# Side-chain changes in a minibinder against an AbiTii domain-containing protein

The binder covers a surface of helices, strands and loops on its target, an AbiTii domain-containing protein from Nitrososphaerota. Aromatic and aliphatic side chains lie there among polar and charged ones. The binder itself has 63 residues and three helices.

Target sequence: MSNTEKSDLLHLAESVSVELLEEKKPLHDILLACKQICKTLQILDENYWIELELNGYLVRYKTRDQLYDNLPNYRKTDWKFYDLYGNMISLPPDIANLFGKSIIYHSVADLENSNQIVIGNQFFEKFNKFITDHGMDYASKNVRIHEAKVSKNEINQVLTGLKSRTQEFLDGIISILEFGQVS

Starting binder sequence: MTELEILKELIKEMAEDGEDIDEEDKKIVAINLFYLVGQFSDDELSEEEKEKLRKLIIKFLKS

Backbone model:
């Protein structure tokens, strides 16, 4: 890579880093610029997480193995459960463990345009019937789940984690280009 | 019923009777079920058993 090409790429990386910090562009646009930096440096495979963030974790990984291997911790959050009246409810541990962490697989663009992620009553009607049919109905706890949500607050926590990861990537790129370690 | 036994029965029920569930809900639930199956140690749930459960989750997702 010529000195002119390194200087141009360093200027791009620094500009993208400032744009990220100032929150002037959607993270989607920031990650597209990061993808172009990776293509120019021929490090896209080493930074495949950028492609997964841009397209979502289901585009090429519709099954468990690649989801487990590539899903960052910031995309794992907790469900909130609600009854028919909109009251938040607490589940017994054995039922709550069936929902573990909420897995946020959506693309960055989808997340930036979403206010919540919801599992609706069509599922919970069947789930509640399953609980009753298997003798797990906790009458004293009176748990009737109507929906489960990941709120905008949790979506914003995912986006904050992604912002932090992207900043670390850009800092690494800038360091490499400043010290001429790229071959 | 243990948590693992409940999970196995839920996966079977969804694969058999989940076709009326909204497609987006199926995706979210299926991903959560994939993740839960993967969290068990090989002593708790053998790789062969995990693969059988994953096939049922795929059947649910495609139903």
């Amino acid at each position: 890579m010529s000195n002119t090409e390194k200087s141009d790429l360093l200027h791009l990386a620094e500009s993208v880093s400032v744009e990220l910090l100032e929150e002037k562009k959607p993270l989607h646009d920031i990650l597209l610029a990061c993808k172009q930096i990776c293509k120019t440096l021929q490090i896209l495979d080493e930074n495949y997480w950028i492609e997964l963030e841009l397209n979502g974790y289901l585009v090429r990984y519709k099954t468990r193995d690649q989801l487990y291997d590539n899903l960052p911790n910031y995309r794992k959050t907790d469900w909130k459960f609600y009854d028919l009246y909109g009251n938040m409810i607490s589940l017994p541990p054995d039922i709550a463990n069936l929902f573990g962490k909420s897995i946020i697989y959506h693309s960055v663009a989808d997340l930036e345009n979403s206010n919540q992620i919801v599992i609706g009553n069509q599922f919970f009607e069947k789930f509640n019937k399953f609980i009753t049919d298997h003798g797990m109905d906790y009458a004293s706890k009176n748990v009737r789940i109507h929906e489960a949500k990941v709120s905008k607050n949790e979506i914003n926590q995912v986006l904050t984690g992604l912002k932090s990861r992207t900043q670390e990537f850009l800092d690494g790129i800038i360091s490499i280009l400043e010290f001429g370690q790229v071959s | 019923m243990t948590e693992l036994e409940i999970l196995k029965e839920l996966i079977k029920e969804m694969a058999e009777d989940g076709e009326d569930i909204d497609e987006e809900d199926k995706k979210i639930v299926a991903i959560n079920l994939f993740y839960l199956v993967g969290q068990f140690s090989d002593d708790e749930l053998s790789e062969e058993e995990k693969e059988k459960l994953r096939k049922l989750i795929i059947k649910f997702l495609k139903s």

All structures and outcomes here are computed, and none rests on experiment. Each mutant is made from, and compared with, the best design so far, called the baseline.

1. Carrying E9W and D22Y, the binder is predicted to interact far more weakly than the starting baseline. Its Glu9, in helix 1, lies against target Phe130, and the backbone of its loop residue Asp22 hydrogen-bonds to target Gln122. Either new ring may be too bulky, but the mutant cannot be placed reliably on the target.

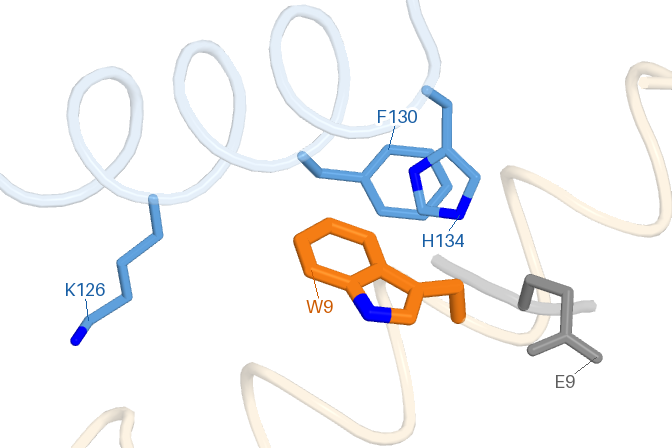
E9W with target Lys126, Phe130 and His134, showing the old side chain in gray, the new one in orange and target residues in blue. Throughout, dashed lines are the polar contacts of just the one model drawn; a bond that most other predictions lack is treated as absent in the text.

2. Given D25L and F34I, expected binding is greatly diminished. In binder helix 2, Asp25 contacts target Ile119 and hydrogen-bonds to the target's Gly120 backbone, while Phe34 meets target Arg64 and bonds through its backbone to target Tyr68. The new contacts are uncertain, although leucine cannot supply aspartate's side-chain hydrogen bond.

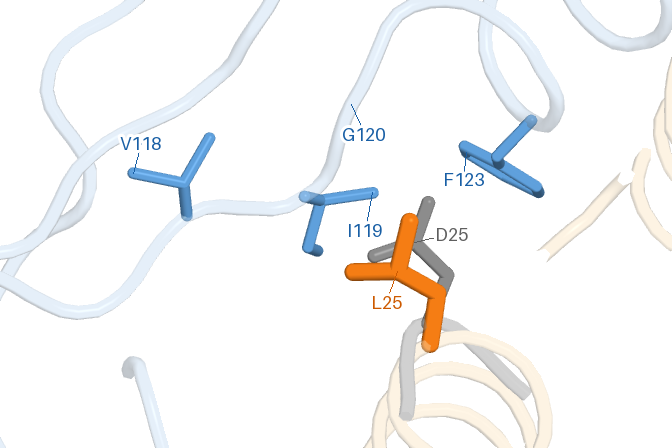
D25L, laid onto the baseline pose, with target Val118, Ile119, Gly120 and Phe123.

3. With D22H and L33Y, predicted binding goes down sharply. Binder Asp22, the partner of target Gln122, is again replaced, along with Leu33, which only grazes target Tyr68. No dependable pose emerges. Both Asp22 mutants fare badly, but neither isolates that position.

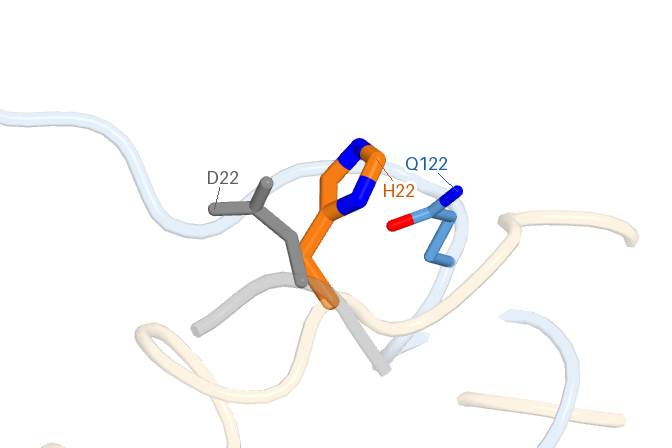
D22H, laid onto the baseline pose, with target Gln122.

4. In the L10G mutant, modelled recognition of the target is poorer than in the baseline. Leu10, in binder helix 1, rests against target Phe127 and Phe130. The mutant's placement is unresolved, but glycine removes that hydrophobic side chain and may also loosen the helix.

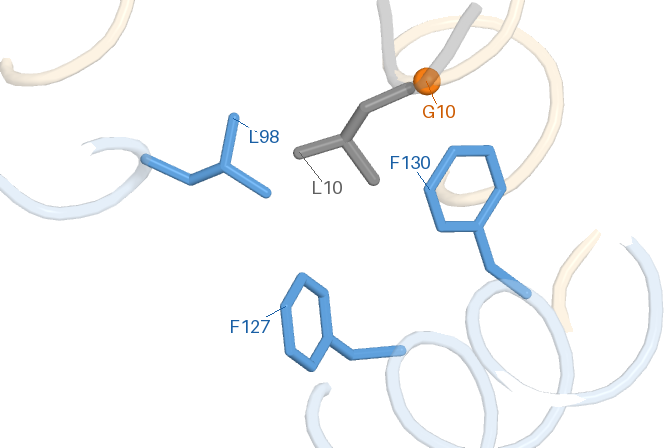
L10G, laid onto the baseline pose, with target Leu98, Phe127 and Phe130.

5. Carrying E9V and L33N, the binder forms a much weaker predicted interaction. Its Glu9 touches target Phe130, whereas its Leu33 hardly reaches the target. Valine and asparagine both suit helices less well, a possible explanation in the absence of a trustworthy pose.

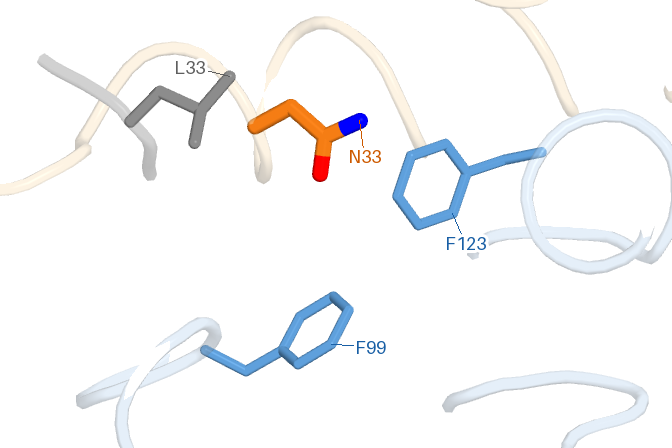
L33N, laid onto the baseline pose, with target Phe99 and Phe123.

6. Given V29Y, binding is expected to be far weaker. Val29, in binder helix 2, fits against target Ile119 and Phe123. Tyrosine is probably too large for this space, though its own contacts cannot be established.

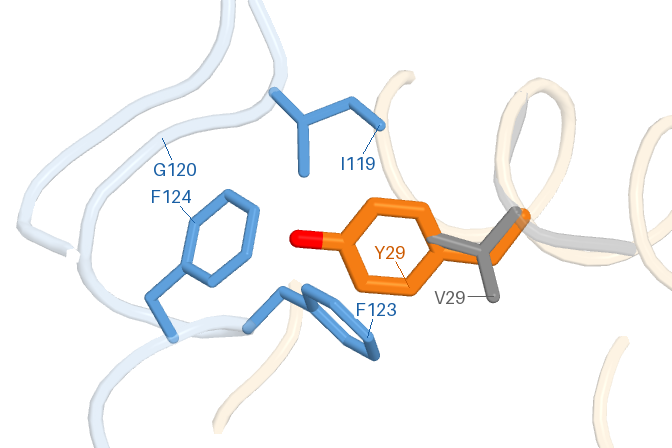
V29Y, laid onto the baseline pose, with target Ile119, Gly120, Phe123 and Phe124.

7. With I31L, computed binding goes down. Ile31, in binder helix 2, contacts target Leu58, Leu67, Ile103 and Tyr105, and the mutant has no well-defined pose. Leucine has the same size but branches differently, suggesting that shape matters here.

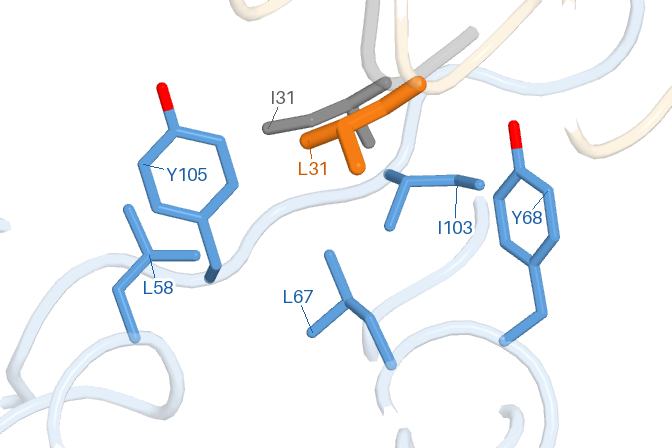
I31L with target Leu58, Leu67, Tyr68, Ile103 and Tyr105.

8. In the D20G mutant, predicted recognition is greatly improved over the baseline. The binder's loop residue Asp20 only brushes target Gln122 and Lys126, and Gly20 brushes just Gln122. Elsewhere, binder Glu19 gains a backbone hydrogen bond to target Lys126, and binder Ile28 and Tyr35 reach target Tyr105 and Leu67, respectively. Glycine may allow a loop conformation that seats the binder better. This mutant becomes the baseline.

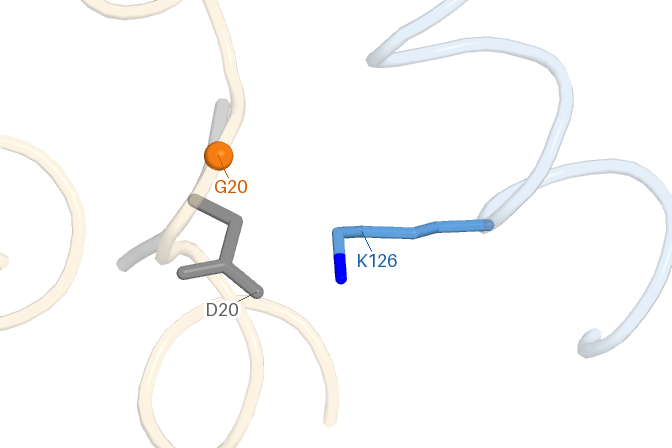
D20G with target Lys126.

9. Carrying N32T, the binder is predicted to interact far more weakly than the new baseline. Its Asn32, in helix 2, hydrogen-bonds to the backbone of target Ile103, in a strand. Thr32 instead meets target Phe123, Phe127 and Ile145 in a different pose, suggesting that the amide helps orient the binder.

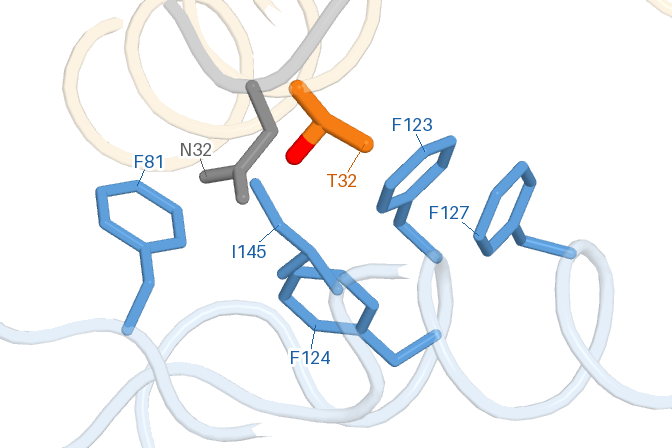
N32T, with the old binder laid onto the new pose, beside target Phe81, Phe123, Phe124, Phe127 and Ile145.

10. Given I28V, expected binding is greatly diminished. Ile28, in binder helix 2, touches target Trp79, Tyr105 and Ile119; valine, one carbon smaller, loses Tyr105. Binder Leu7 and Tyr35 also lose target Leu98 and Leu67, respectively. Isoleucine's extra reach appears to help seat the wider interface.

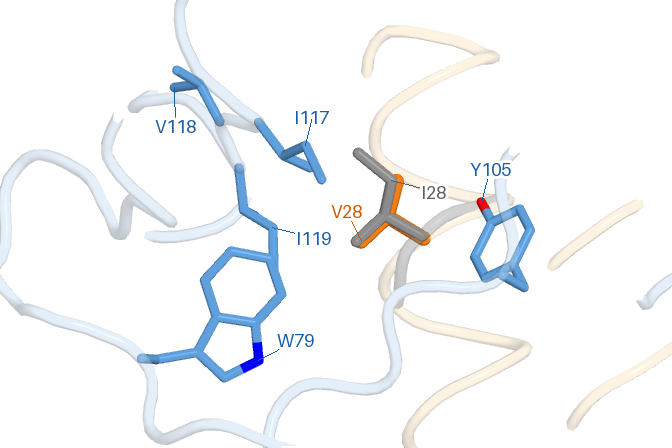
I28V with target Trp79, Tyr105, Ile117, Val118 and Ile119.

11. With E3L and I31Q, modelled binding falls steeply. At binder position 3, leucine touches target Asn97 and Leu98 but lacks glutamate's hydrogen bond to Asn97. At position 31, glutamine leaves target Tyr105 for Arg64, to which its backbone bonds. Despite gains elsewhere, binder Lys27 and Ile28 also lose Tyr105. Withdrawal from this ring may be costly, but the two changes cannot be separated.

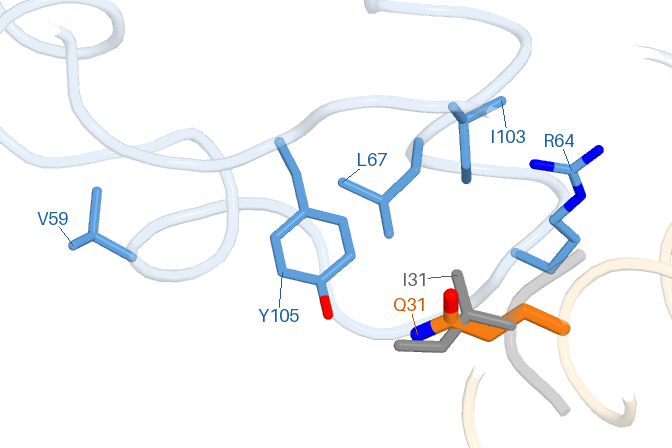
I31Q with target Val59, Arg64, Leu67, Ile103 and Tyr105.

12. In the mutant with E13L and E19R, predicted recognition is far poorer than in the baseline. Binder Leu13 keeps glutamate's contact with target Phe130, but Arg19, in the binder's loop, loses the backbone hydrogen bond to target Lys126, perhaps through charge repulsion. Contacts with target Leu67, Tyr68 and Leu98 are also lost, although binder Arg54 gains a salt bridge to target Asp65. Either change could be responsible.

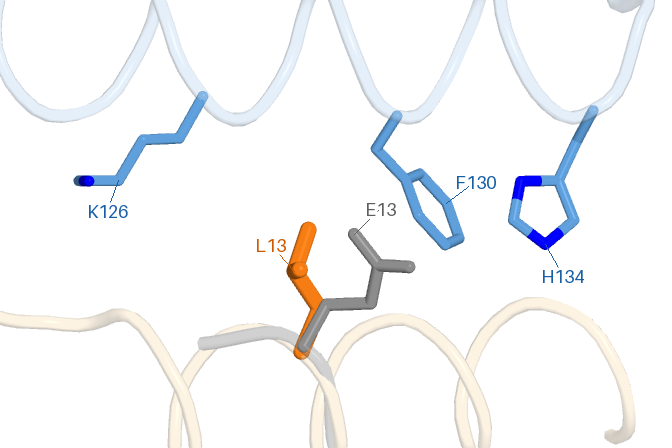
E13L with target Lys126, Phe130 and His134.

13. Carrying N32S, the binder forms a far weaker computed interaction. Serine may be too short to reach the backbone of target Ile103 as binder Asn32 does, though the pose is uncertain. As with threonine, a small hydroxyl side chain seems a poor substitute for the amide.

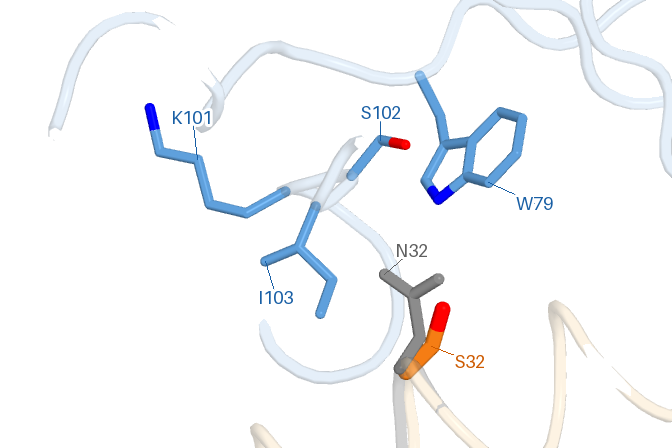
N32S, laid onto the baseline pose, with target Trp79, Lys101, Ser102 and Ile103.

14. Given R54K, binding is expected to be much reduced. Arg54, in binder helix 3, lies against target Arg64 despite their like charges, whereas lysine forms a salt bridge with target Asp65. Binder Phe34 loses its backbone bond to target Tyr68, and binder Tyr35 loses target Leu67 and Lys76. These losses plausibly outweigh the better charge pairing.

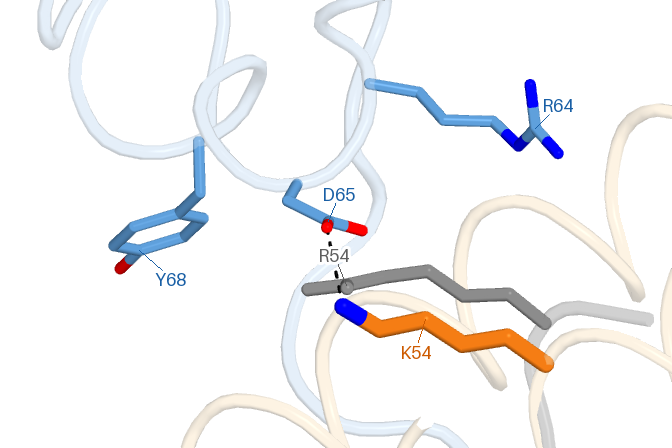
R54K with target Arg64, Asp65 and Tyr68.

15. With E9K and L10F, predicted binding goes up. Binder Lys9 keeps the contact with target Phe130, while Phe10 retains leucine's contacts with target Phe99, Phe127 and Phe130 and adds Phe123. Binder Met1 and Ile6 gain target Met136 and Phe99, respectively, and binder Glu13 hydrogen-bonds to target His134. The ring may fill this aromatic patch better, although neither change is tested alone. Both join D20G in the baseline.

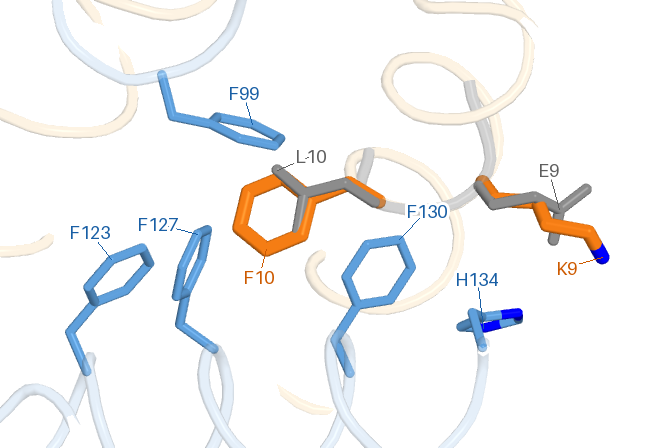
L10F and E9K with target Phe99, Phe123, Phe127, Phe130 and His134.

16. In the mutant with E3Y and V29L, modelled recognition is far poorer than in the baseline. Binder Glu3 now only skims the target, whereas Tyr3 touches target Asn97 and bonds to its backbone. Binder Leu29 keeps valine's partners, target Ile119 and Phe123, but binder Ile6 and Phe10 lose target Phe99. Either larger side chain may displace helix 1.

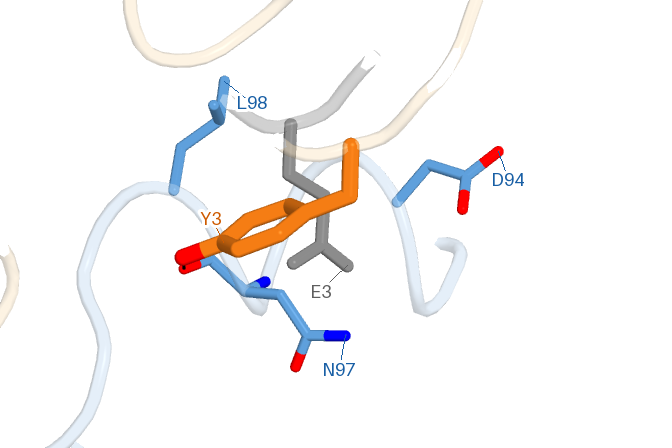
E3Y with target Asp94, Asn97 and Leu98.

17. Carrying E3D and L36F, the binder is predicted to interact much more weakly. Its Asp3 gains a hydrogen bond to target Asn97, and its Phe36, in helix 2, adds Asn97 to leucine's contact with target Leu98. However, binder Ile6, Gly20 and Tyr35 lose target Phe99, Gln122 and Leu67, respectively. The pair seems to gain local contacts at the expense of overall fit.

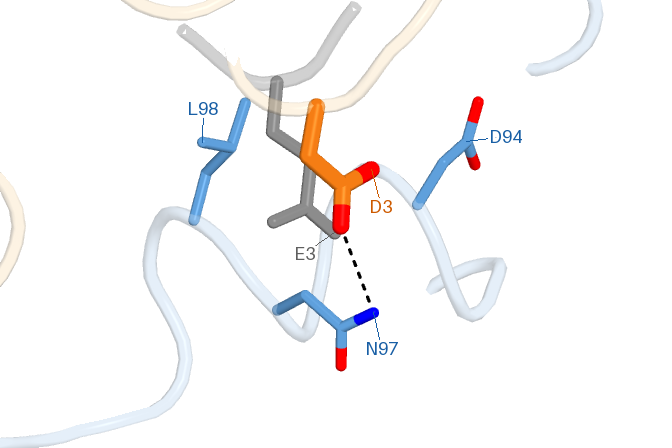
E3D with target Asp94, Asn97 and Leu98.

18. Given I6V, expected binding is essentially unaltered. In binder helix 1, valine keeps isoleucine's contacts with target Leu98, Phe99, Phe130 and Met136, which may explain the tolerance. Binder Met1 loses target Met136, and binder Glu3 nears the like-charged target Asp94, at no evident cost. The baseline keeps Ile6.

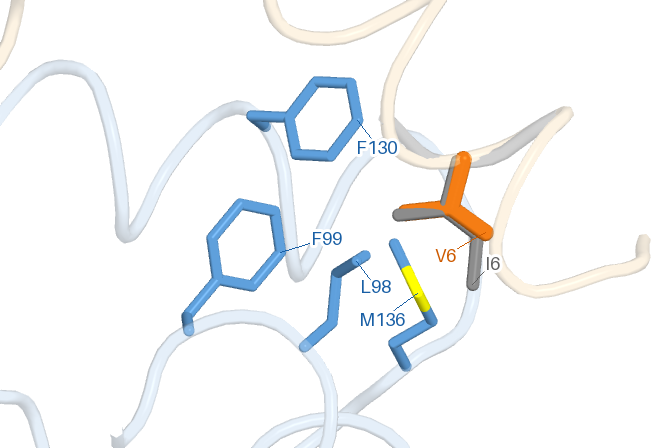
I6V with target Leu98, Phe99, Phe130 and Met136.

The best design is mutant 15, carrying E9K, L10F and D20G. Its interface is modelled with confidence, and its predicted binding is far better than that of the start.

Final binder sequence: MTELEILKKFIKEMAEDGEGIDEEDKKIVAINLFYLVGQFSDDELSEEEKEKLRKLIIKFLKS

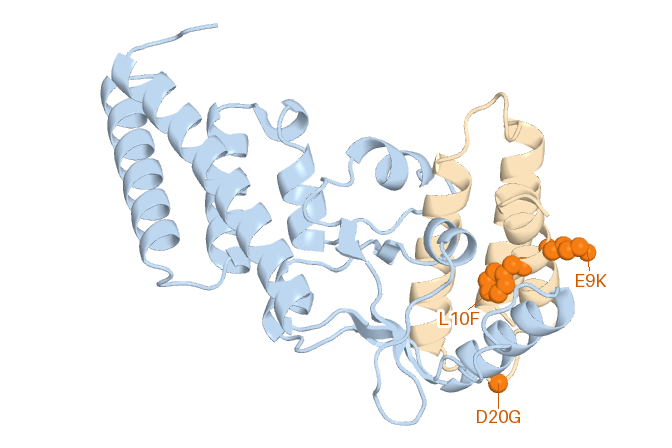
The final complex, with the target in pale blue, the binder in pale orange and side chains that differ from the start as orange spheres.

Against this target, the predictions favor closely fitted hydrophobic side chains on two binder helices. In helix 1, position 10 needs bulk against the target's phenylalanine cluster, with Phe10 alongside Lys9 faring best, and position 6 accepts isoleucine or valine. In helix 2, they favor Ile28 against target Trp79 and Ile119, a compact Val29, and Ile31 against target Ile103 and Tyr105. Binder Tyr35, never varied, extends this face to target Leu67 and Tyr68.

Around that core, the predictions favor binder Asn32 for its bond to the target backbone, Arg54 over lysine, and Gly20 in the loop that engages target Gln122 and Lys126. Binder Asp17, Glu47 and Glu51 supply salt bridges whose importance is untested. The changes to avoid are shortening positions 10, 28 or 32, enlarging position 29 and reshaping position 31. A new hydrogen bond or salt bridge is no assurance of better predicted binding when established contacts are lost elsewhere.